Residue replacements in an antibody Fv directed at a bacterial thioredoxin domain-containing protein

The target was a bacterial thioredoxin domain-containing protein, with this sequence: MAFPVLDQFRFHHVLAETPGTALVMFTSEGCGSCGHWKRVLTEYQARHPDLAIFEVDAGHDLALAREFHVFHLPALFLFHNGQFHASVQSEAHLERLRAAIAHALAQPAQEAP

The starting Fv, with its heavy (H:) and light (L:) chains each numbered sequentially, was: VH: EVQLQQSGAELVKAGASVKLSCPASGLTLSDHVMHWVKQRPEQGLEWIGRIDPYDRETKFDPKFQGKATITADTSSNTAYLQLSSLTSEDTAVYYCARQADISMDYWGQGTTLTVSS VL: DIQMTQSSSSFSVSLGDRVTITCKATEDLLFFLAWYQQKPGSAPRLLISGVTKLQTGVPSRFSGSGSGKDYTLSITSLQTEDVATYYCQQNKKSPLTFGGGTKLEIK

Predicted structure:
């Protein structure tokens, strides 16, 4: 399963129009752990179908990668009700990811990059 | 503790094929993209291609399509490089390397391949 | 394909020198740039990932910098064990490509 890919021209518009919680994953062709992360996220979404998941190709969309100060991959960001909420750090495991998302949503929104 | 213990030197006749092995220890191969890199004597490094051993997806430099085949066996925790229709241009050291994040952070010691006429 | 150019193939250097090795790409690499060290008879060793991220066990006299298409590896106070060939490498697009290498030689 592939997630919808956002480029710099659609990113802000699509996310502003997305209700609820959205997770954005920056990936690239050269990212060694991104395949495993996609598998974990596919299973996660099956258990949490109200979470929107989007992908950004950091190797082709340098403007977005620069805007979000991406320096490692994958990079994970949460949006809530159309607004940037948080950067997420997690191991690629279902329970670790659930806990990280729950923790981030319990905090005030961070400043957008 | 992580080791990529590549197979030993090979001497092979032109026109034949060879399969080089890269058994891994201290890591689970299916968790990591594995690369193969060629280095001819007194030359620089050339990327051959890579495999994600979890789903066996591969990518190659176009120069090596048809020449190189990359496979992985997750049950033996081993990556392989097969080279076909060998010529003297294939004489080189061949490295396997694990990718972490966006870089190749762990390399095998290399396998020297010599192709004789 | 992204081409990587290291303008100097070799430098004659003295112990204690500050050495700067340059690497130019045909495209903006953002952070998709690594530096490797290779000594004769040995495999390459990752020194720096993501332009500036020094790897564990690499001496702090090594540093990386750059942006856009232009990148540098710097060594302050060169030591004898730093005599090696240095390669830059991009991991933005397939095929992955290396620079031609810059060899440091003690004069």
């Amino acid at each position: 399963m592939a997630f919808p890919v956002l480029d710099q021209f659609r990113f802000h518009h699509v996310l502003a129009e997305t209700p609820g919680t959205a997770l954005v994953m920056f990936t690239s062709e050269g990212c060694g752990s991104c395949g495993h992360w996609k598998r974990v996220l596919t299973e996660y979404q099956a258990r949490h179908p109200d979470l929107a998941i989007f992908e950004v190709d950091a190797g082709h969309d340098l403007a977005l990668a620069r805007e979000f100060h991406v320096f490692h991959l994958p990079a994970l960001f949460l949006f809530h009700n159309g607004q940037f909420h948080a950067s997420v750090q997690s191991e690629a495991h279902l329970e670790r990811l659930r806990a990280a998302i729950a923790h981030a949503l319990a905090q005030p929104a961070q400043e957008a990059p | 503790e992580v080791q990529l213990q590549q197979s030993g030197a090979e001497l092979v006749k032109a026109g034949a094929s060879v399969k080089l092995s890269c058994p891994a220890s201290g890591l689970t191969l299916s968790d990591h993209v594995m690369h193969w890199v060629k280095q001819r004597p007194e030359q620089g490094l050339e990327w051959i291609g890579r495999i994600d051993p979890y789903d066996r997806e591969t990518k190659f430099d176009p120069k090596f399509q048809g020449k190189a085949t990359i496979t992985a066996d997750t049950s033996s925790n081993t990556a392989y490089l097969q080279l076909s229709s060998l010529t003297s241009e294939d004489t080189a050291v061949y490295y396997c390397a694990r990718q972490a994040d966006i870089s190749m952070d762990y390399w095998g010691q290399g396998t020297t391949l010599t192709v004789s006429s | 394909d992204i081409q990587m150019t290291q303008s100097s193939s070799s430098f004659s250097v003295s112990l204690g020198d500050r050495v700067t090795i340059t690497c130019k790409a045909t495209e903006d690499l953002l952070f998709f740039l690594a530096w490797y060290q290779q000594k004769p008879g040995s495999a390459p060793r990752l020194l720096i990932s993501g332009v500036t991220k020094l790897q564990t066990g690499v001496p702090s006299r090594f540093s990386g910098s750059g942006s856009g298409k232009d990148y540098t590896l710097s060594i302050t106070s060169l030591q004898t064990e730093d005599v090696a060939t240095y390669y830059c490498q991009q991991n933005k697009k397939s095929p992955l490509t290396f620079g031609g290498g810059t060899k440091l030689e003690i004069k």

All structures and binding outcomes described here were predicted by computation, not measured.

The first mutant had threonine in place of H:Asp101 and arginine in place of L:Lys93, and it was predicted to bind far more weakly than the starting design. The aspartate, in CDR-H3, had lain against the target's His72 and hydrogen bonded to the backbones of Gly32 and Leu73, whereas the lysine had only grazed Glu29 and Gly59. The mutant could not be placed reliably on the target. Losing the well-connected aspartate seemed the likelier cause, although neither replacement was tested alone.

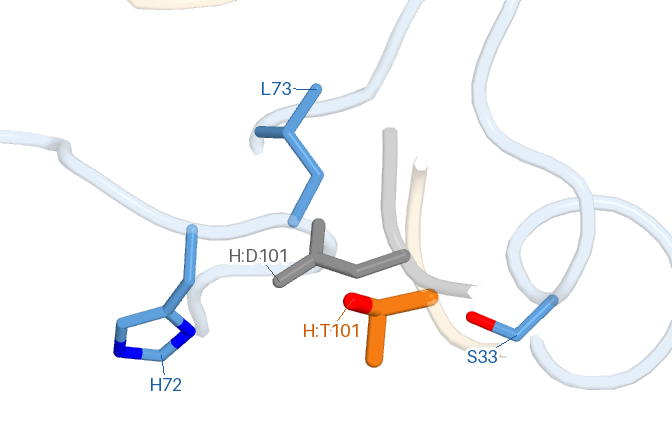
Threonine in place of H:Asp101 near the target's Ser33, His72 and Leu73, with the old side chain gray, the new one orange and target residues blue. Each close-up shows one of several predicted models, with close polar atoms joined by dashes; a bond that most other predictions lack is treated as absent in the text.

Tyrosine in place of L:Phe31 was predicted to diminish binding sharply. This CDR-L1 phenylalanine had rested on the target's Val70, Phe71 and Leu73, and with tyrosine no dependable model of the complex emerged. The only addition was a hydroxyl, which suggested that this hydrophobic patch had little room for a polar group or no partner to offer it.

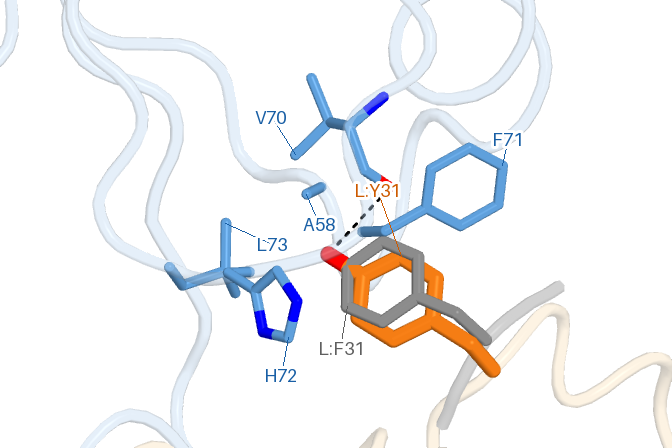
Tyrosine in place of L:Phe31, with the target's Ala58, Val70, Phe71, His72 and Leu73.

With asparagine in place of H:Lys59, predicted affinity was lower. The lysine had reached from CDR-H2 to lie along the target's Glu29 and form a salt bridge with it. The mutant's position on the target was uncertain, but a short, neutral amide could presumably supply neither the reach nor the charge.

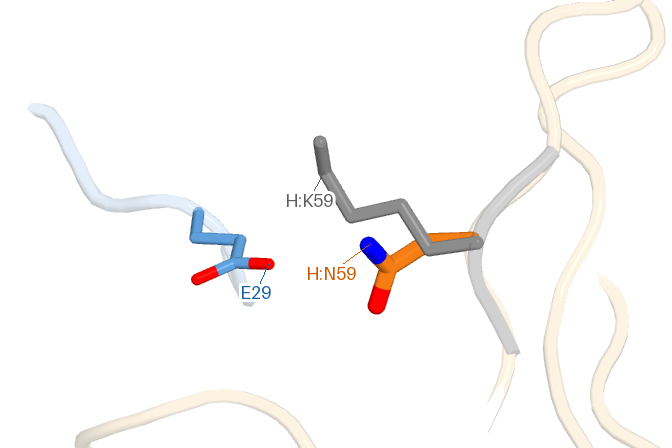
Asparagine in place of H:Lys59 near the target's Glu29, with the mutant overlaid on the earlier design's pose.

Arginine in place of H:Asp31 was predicted to boost binding greatly, and this mutant became the running best. The aspartate, in CDR-H1, had scarcely reached the target's Gly32, while the longer arginine lay against His36 in the adjoining helix. Backbone-to-backbone hydrogen bonds also appeared between H:Val33 and the target's Gly32, and between H:Ala100 and its Ser33. The benefit may therefore have come both from the new side-chain contact and from better seating of the heavy-chain loops.

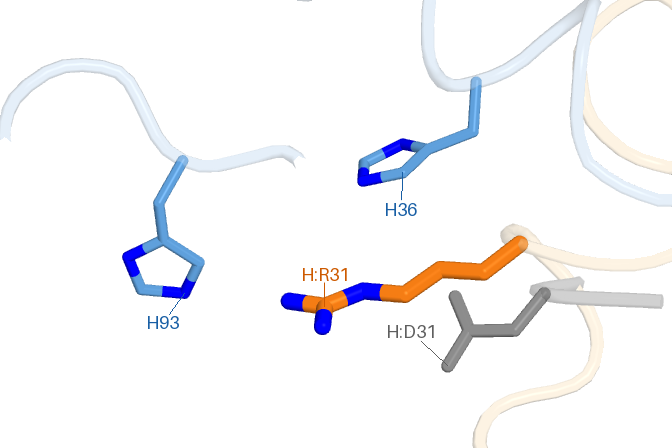
Arginine in place of H:Asp31, with the target's His36 and His93.

A mutant with arginine in place of H:Tyr54 and histidine in place of L:Lys92 ranked far lower than the running best. The tyrosine had covered the target's Gly35 and Arg39, and the lysine had leaned on Leu62. No trustworthy arrangement was found for the mutant. An arginine facing Arg39 could have been repelled, and histidine lacks lysine's flexible aliphatic stem, but the two effects could not be separated.

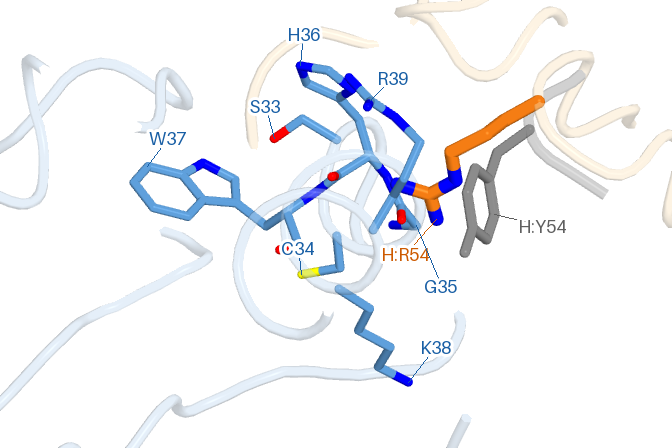
Arginine in place of H:Tyr54 beside target residues Ser33 to Arg39, with the mutant overlaid on the earlier design's pose.

Tyrosine in place of L:Phe31, now combined with leucine in place of L:Asn91, was expected to reduce affinity severely. The asparagine, in CDR-L3, had sat against the target's Gly30 and hydrogen bonded to its backbone, a bond that a leucine side chain cannot make. The binding mode was again unresolved. Since the tyrosine alone had been so costly in the starting design, this mutant said little about the leucine.

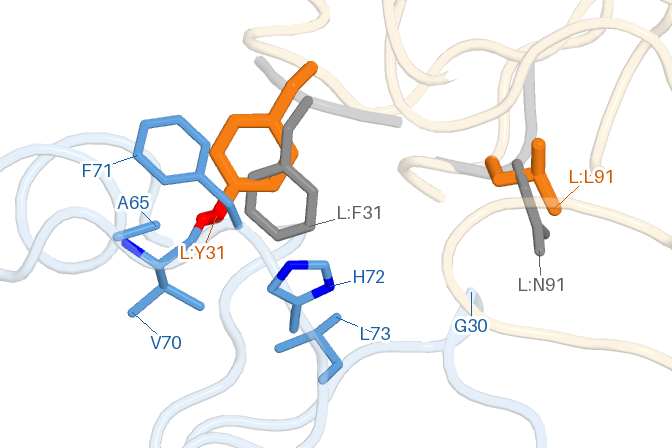
Tyrosine in place of L:Phe31 and leucine in place of L:Asn91, with the target's Gly30, Ala65, Val70, Phe71, His72 and Leu73.

With asparagine in place of H:Gln99, the Fv was predicted to bind more tightly, and the replacement joined H:Arg31 in the running best. Both amides hydrogen bonded to the backbone of the target's Gly30 and touched Gly32. The differences lay elsewhere, as the target's Arg39 gained a hydrogen bond from the backbone of H:Ser30 and a salt bridge with H:Asp52. Being one methylene shorter, asparagine may have let the heavy chain settle closer while preserving the same bond.

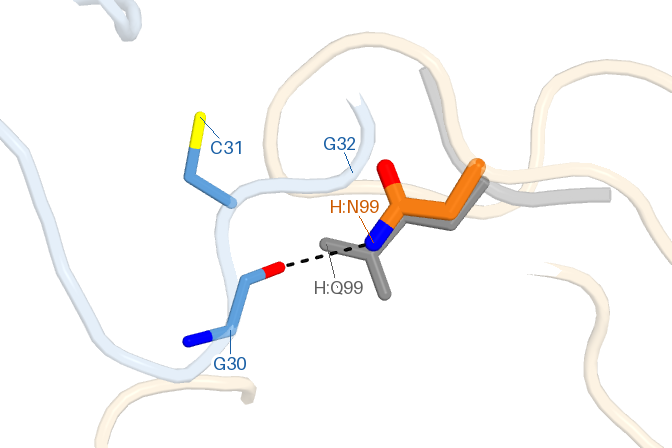
Asparagine in place of H:Gln99, with the target's Gly30, Cys31 and Gly32.

Arginine in place of H:Tyr54, together with aspartate in place of H:Asn99, gave a much lower predicted affinity. The Fv shifted on the target. The new arginine lay on His36, where the tyrosine had lain on Arg39, and the aspartate lost the bond to Gly30 and only brushed Gly32 and Ser33. H:Arg31 left His36, and the backbone bonds of H:Ser30 and H:Val33 disappeared. New contacts from H:Arg50 to the target's Glu29 and Gly32, and from H:Asp55 to Arg39, evidently did not compensate. Unlike an amide, a carboxylate cannot donate a hydrogen bond to a backbone carbonyl, though either replacement might have caused the shift.

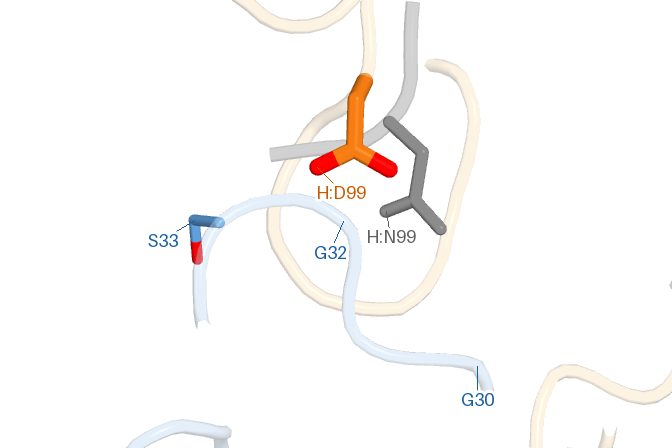
Aspartate in place of H:Asn99, with the target's Gly30, Gly32 and Ser33.

Aspartate in place of both L:Phe31 and L:Ser94 was predicted to diminish binding drastically. The phenylalanine had covered the target's Val70, Phe71 and Leu73, and the serine's backbone had hydrogen bonded to Glu29. The mutant yielded no convincing complex. Both replacements looked chemically unsuitable, one bringing a charge to a hydrophobic patch and the other an acid toward a glutamate, but their shares of the loss were unknown.

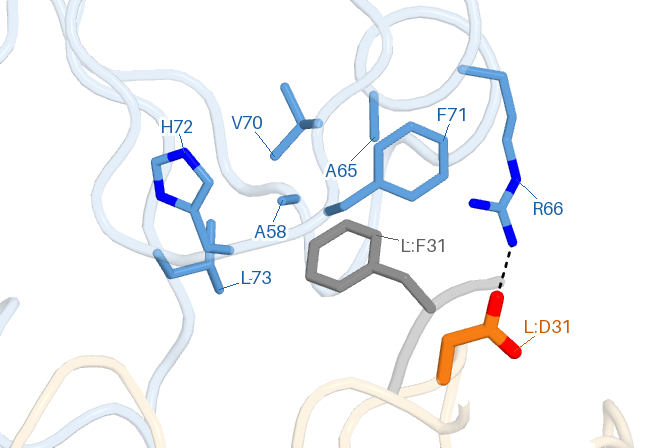
Aspartate in place of L:Phe31, with the target's Ala58, Ala65, Arg66, Val70, Phe71, His72 and Leu73.

Alanine in place of H:Ser30 left predicted affinity about the same, and the running best kept serine. Both residues hydrogen bonded to the target's Arg39 through the main chain, so the serine hydroxyl appeared to be dispensable.

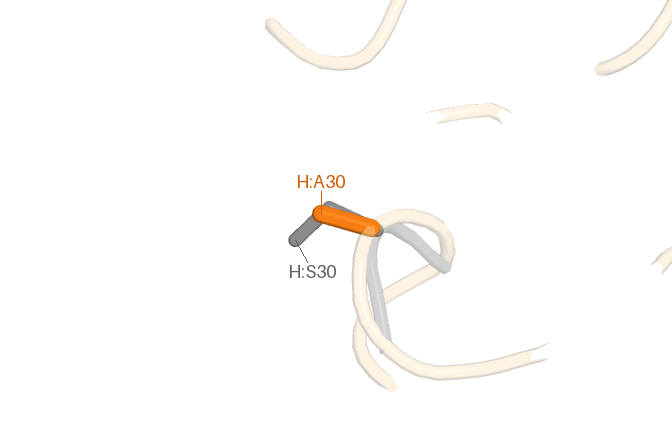
Alanine in place of H:Ser30, with no target residue near enough to be drawn.

The mutant with phenylalanine in place of H:Tyr54 ranked about level with the running best and was not carried forward. Either ring lay against the target's Arg39. That pointed to the aromatic surface, which suits an arginine side chain well, as mattering more than the hydroxyl.

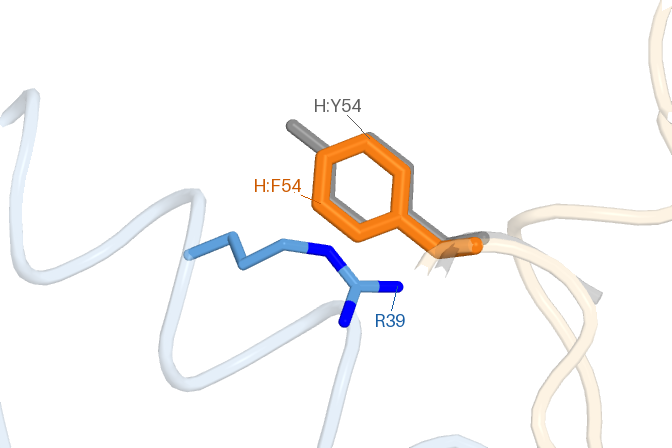
Phenylalanine in place of H:Tyr54, with the target's Arg39.

Tyrosine in place of H:His32, paired with serine in place of L:Leu30, was expected to enhance affinity, and both entered the running best. The histidine had hardly touched the target's Gly32 and Ser33, whereas the larger tyrosine rested on Ser33. The small serine retained the leucine's contact with Leu62 but gave up Arg66. Further packing appeared between H:Asp101 and the target's Leu73, L:Phe31 and Ala58, and L:Lys92 and Leu62, while the salt bridge from H:Asp52 to Arg39 was lost. Adding bulk on one side and trimming it on the other may have improved the fit, but neither replacement could be credited individually.

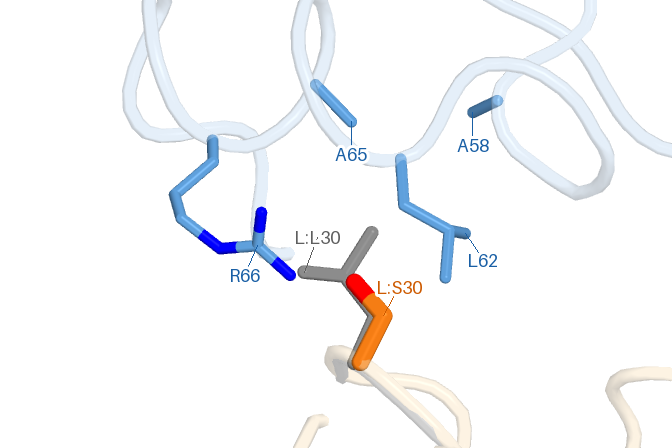
Serine in place of L:Leu30, with the target's Ala58, Leu62, Ala65 and Arg66.

Alanine in place of H:Ser30, tried in this new background, made no appreciable difference to predicted binding. Here the serine had no persistent contact with the target, and the alanine mutant regained the main-chain hydrogen bond to Arg39. That bond apparently added little, and serine stayed.

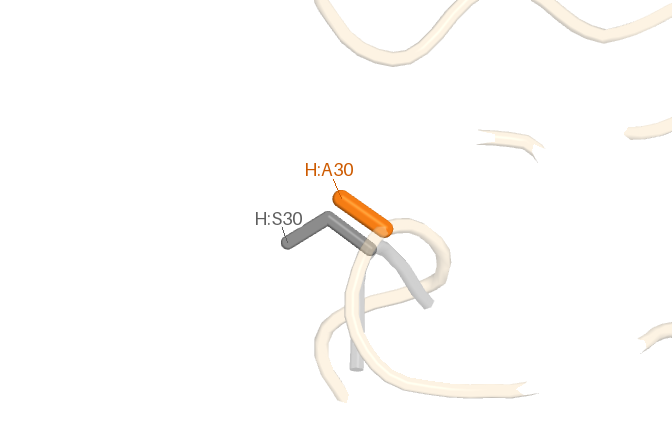
Alanine in place of H:Ser30, with no target residue within drawing range.

With leucine in place of H:Ile102, the Fv was predicted to bind more weakly. Both isomers touched the target's Leu73, but in the mutant L:Asn91 lost its packing and hydrogen bond with Gly30, even as H:Asp52 recovered its salt bridge with Arg39. Moving the side-chain branch may have disturbed how CDR-H3 and CDR-L3 fitted together against the target.

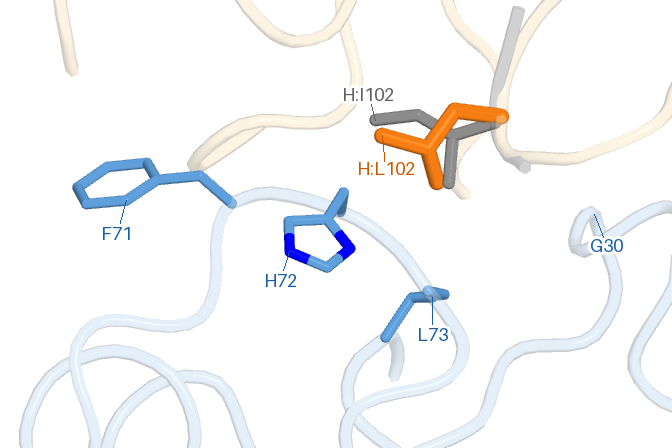
Leucine in place of H:Ile102, with the target's Gly30, Phe71, His72 and Leu73.

A mutant carrying threonine in place of H:Arg31 and arginine in place of H:Tyr54 ranked lower than the running best. Threonine still touched the target's His36. The new arginine remained against Arg39 but lacked the tyrosine's contact with Gly35, and it brought two positive charges close together. Repulsion was a plausible cause, consistent with the lower ranking of every mutant containing H:Arg54, although that replacement was never tested by itself.

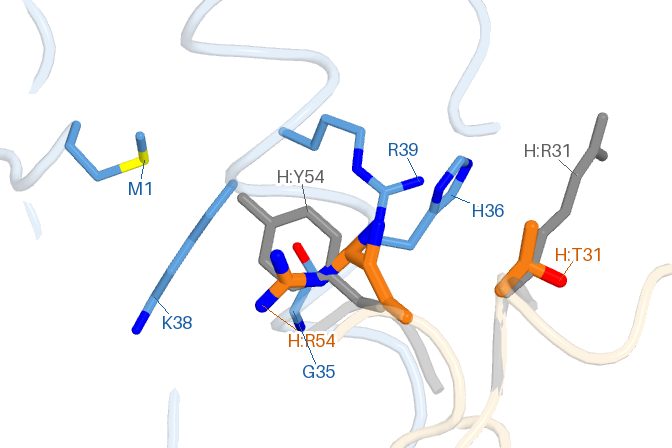
Arginine in place of H:Tyr54 and threonine in place of H:Arg31, with the target's Met1, Gly35, His36, Lys38 and Arg39.

The best design overall thus carried arginine in place of H:Asp31, tyrosine in place of H:His32, asparagine in place of H:Gln99 and serine in place of L:Leu30. Its interface was modelled with confidence, and it was predicted to bind far more tightly than the starting Fv.

Its sequence was: VH: EVQLQQSGAELVKAGASVKLSCPASGLTLSRYVMHWVKQRPEQGLEWIGRIDPYDRETKFDPKFQGKATITADTSSNTAYLQLSSLTSEDTAVYYCARNADISMDYWGQGTTLTVSS VL: DIQMTQSSSSFSVSLGDRVTITCKATEDLSFFLAWYQQKPGSAPRLLISGVTKLQTGVPSRFSGSGSGKDYTLSITSLQTEDVATYYCQQNKKSPLTFGGGTKLEIK

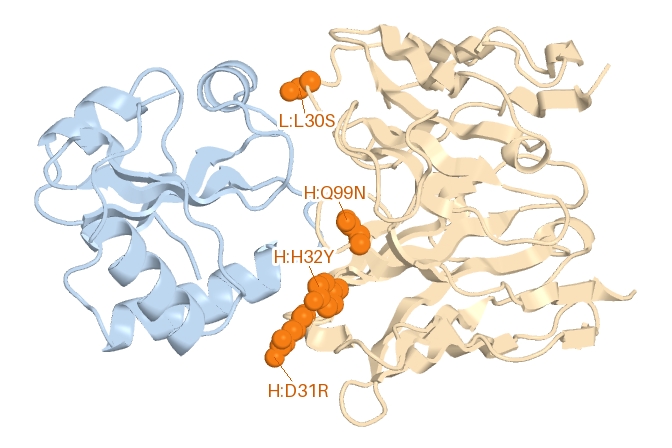
The final complex, with the target pale blue, the Fv pale orange and the side chains that differ from the start as orange spheres.

Taken together, the predictions favored a binder that met the exposed backbone of the target's Gly30 to Ser33 loop with hydrogen bonds and covered the hydrophobic surface beside it. The loop was held by amide side chains at H:99, preferably asparagine, and L:91, and by the main chain of H:Val33, H:Ala100 and H:Asp101, the last also bonding to the target's Leu73. The surface around Leu73 favored phenylalanine at L:31 and isoleucine at H:102, with L:Phe32 packing alongside. Around this core, the predictions favored arginine at H:31 against the target's His36, an aromatic ring at H:54 against Arg39 and lysine at H:59 opposite Glu29. Tyrosine at H:32 and serine at L:30 were favored as a pair, while H:30 accepted serine or alanine.

The predictions argued against a polar group at L:31, a short neutral residue at H:59 and even the modest change to leucine at H:102. On the less certain evidence of double mutants, they also argued against a positive charge facing the target's Arg39, an acid at H:99 or L:94, and giving up H:Asp101.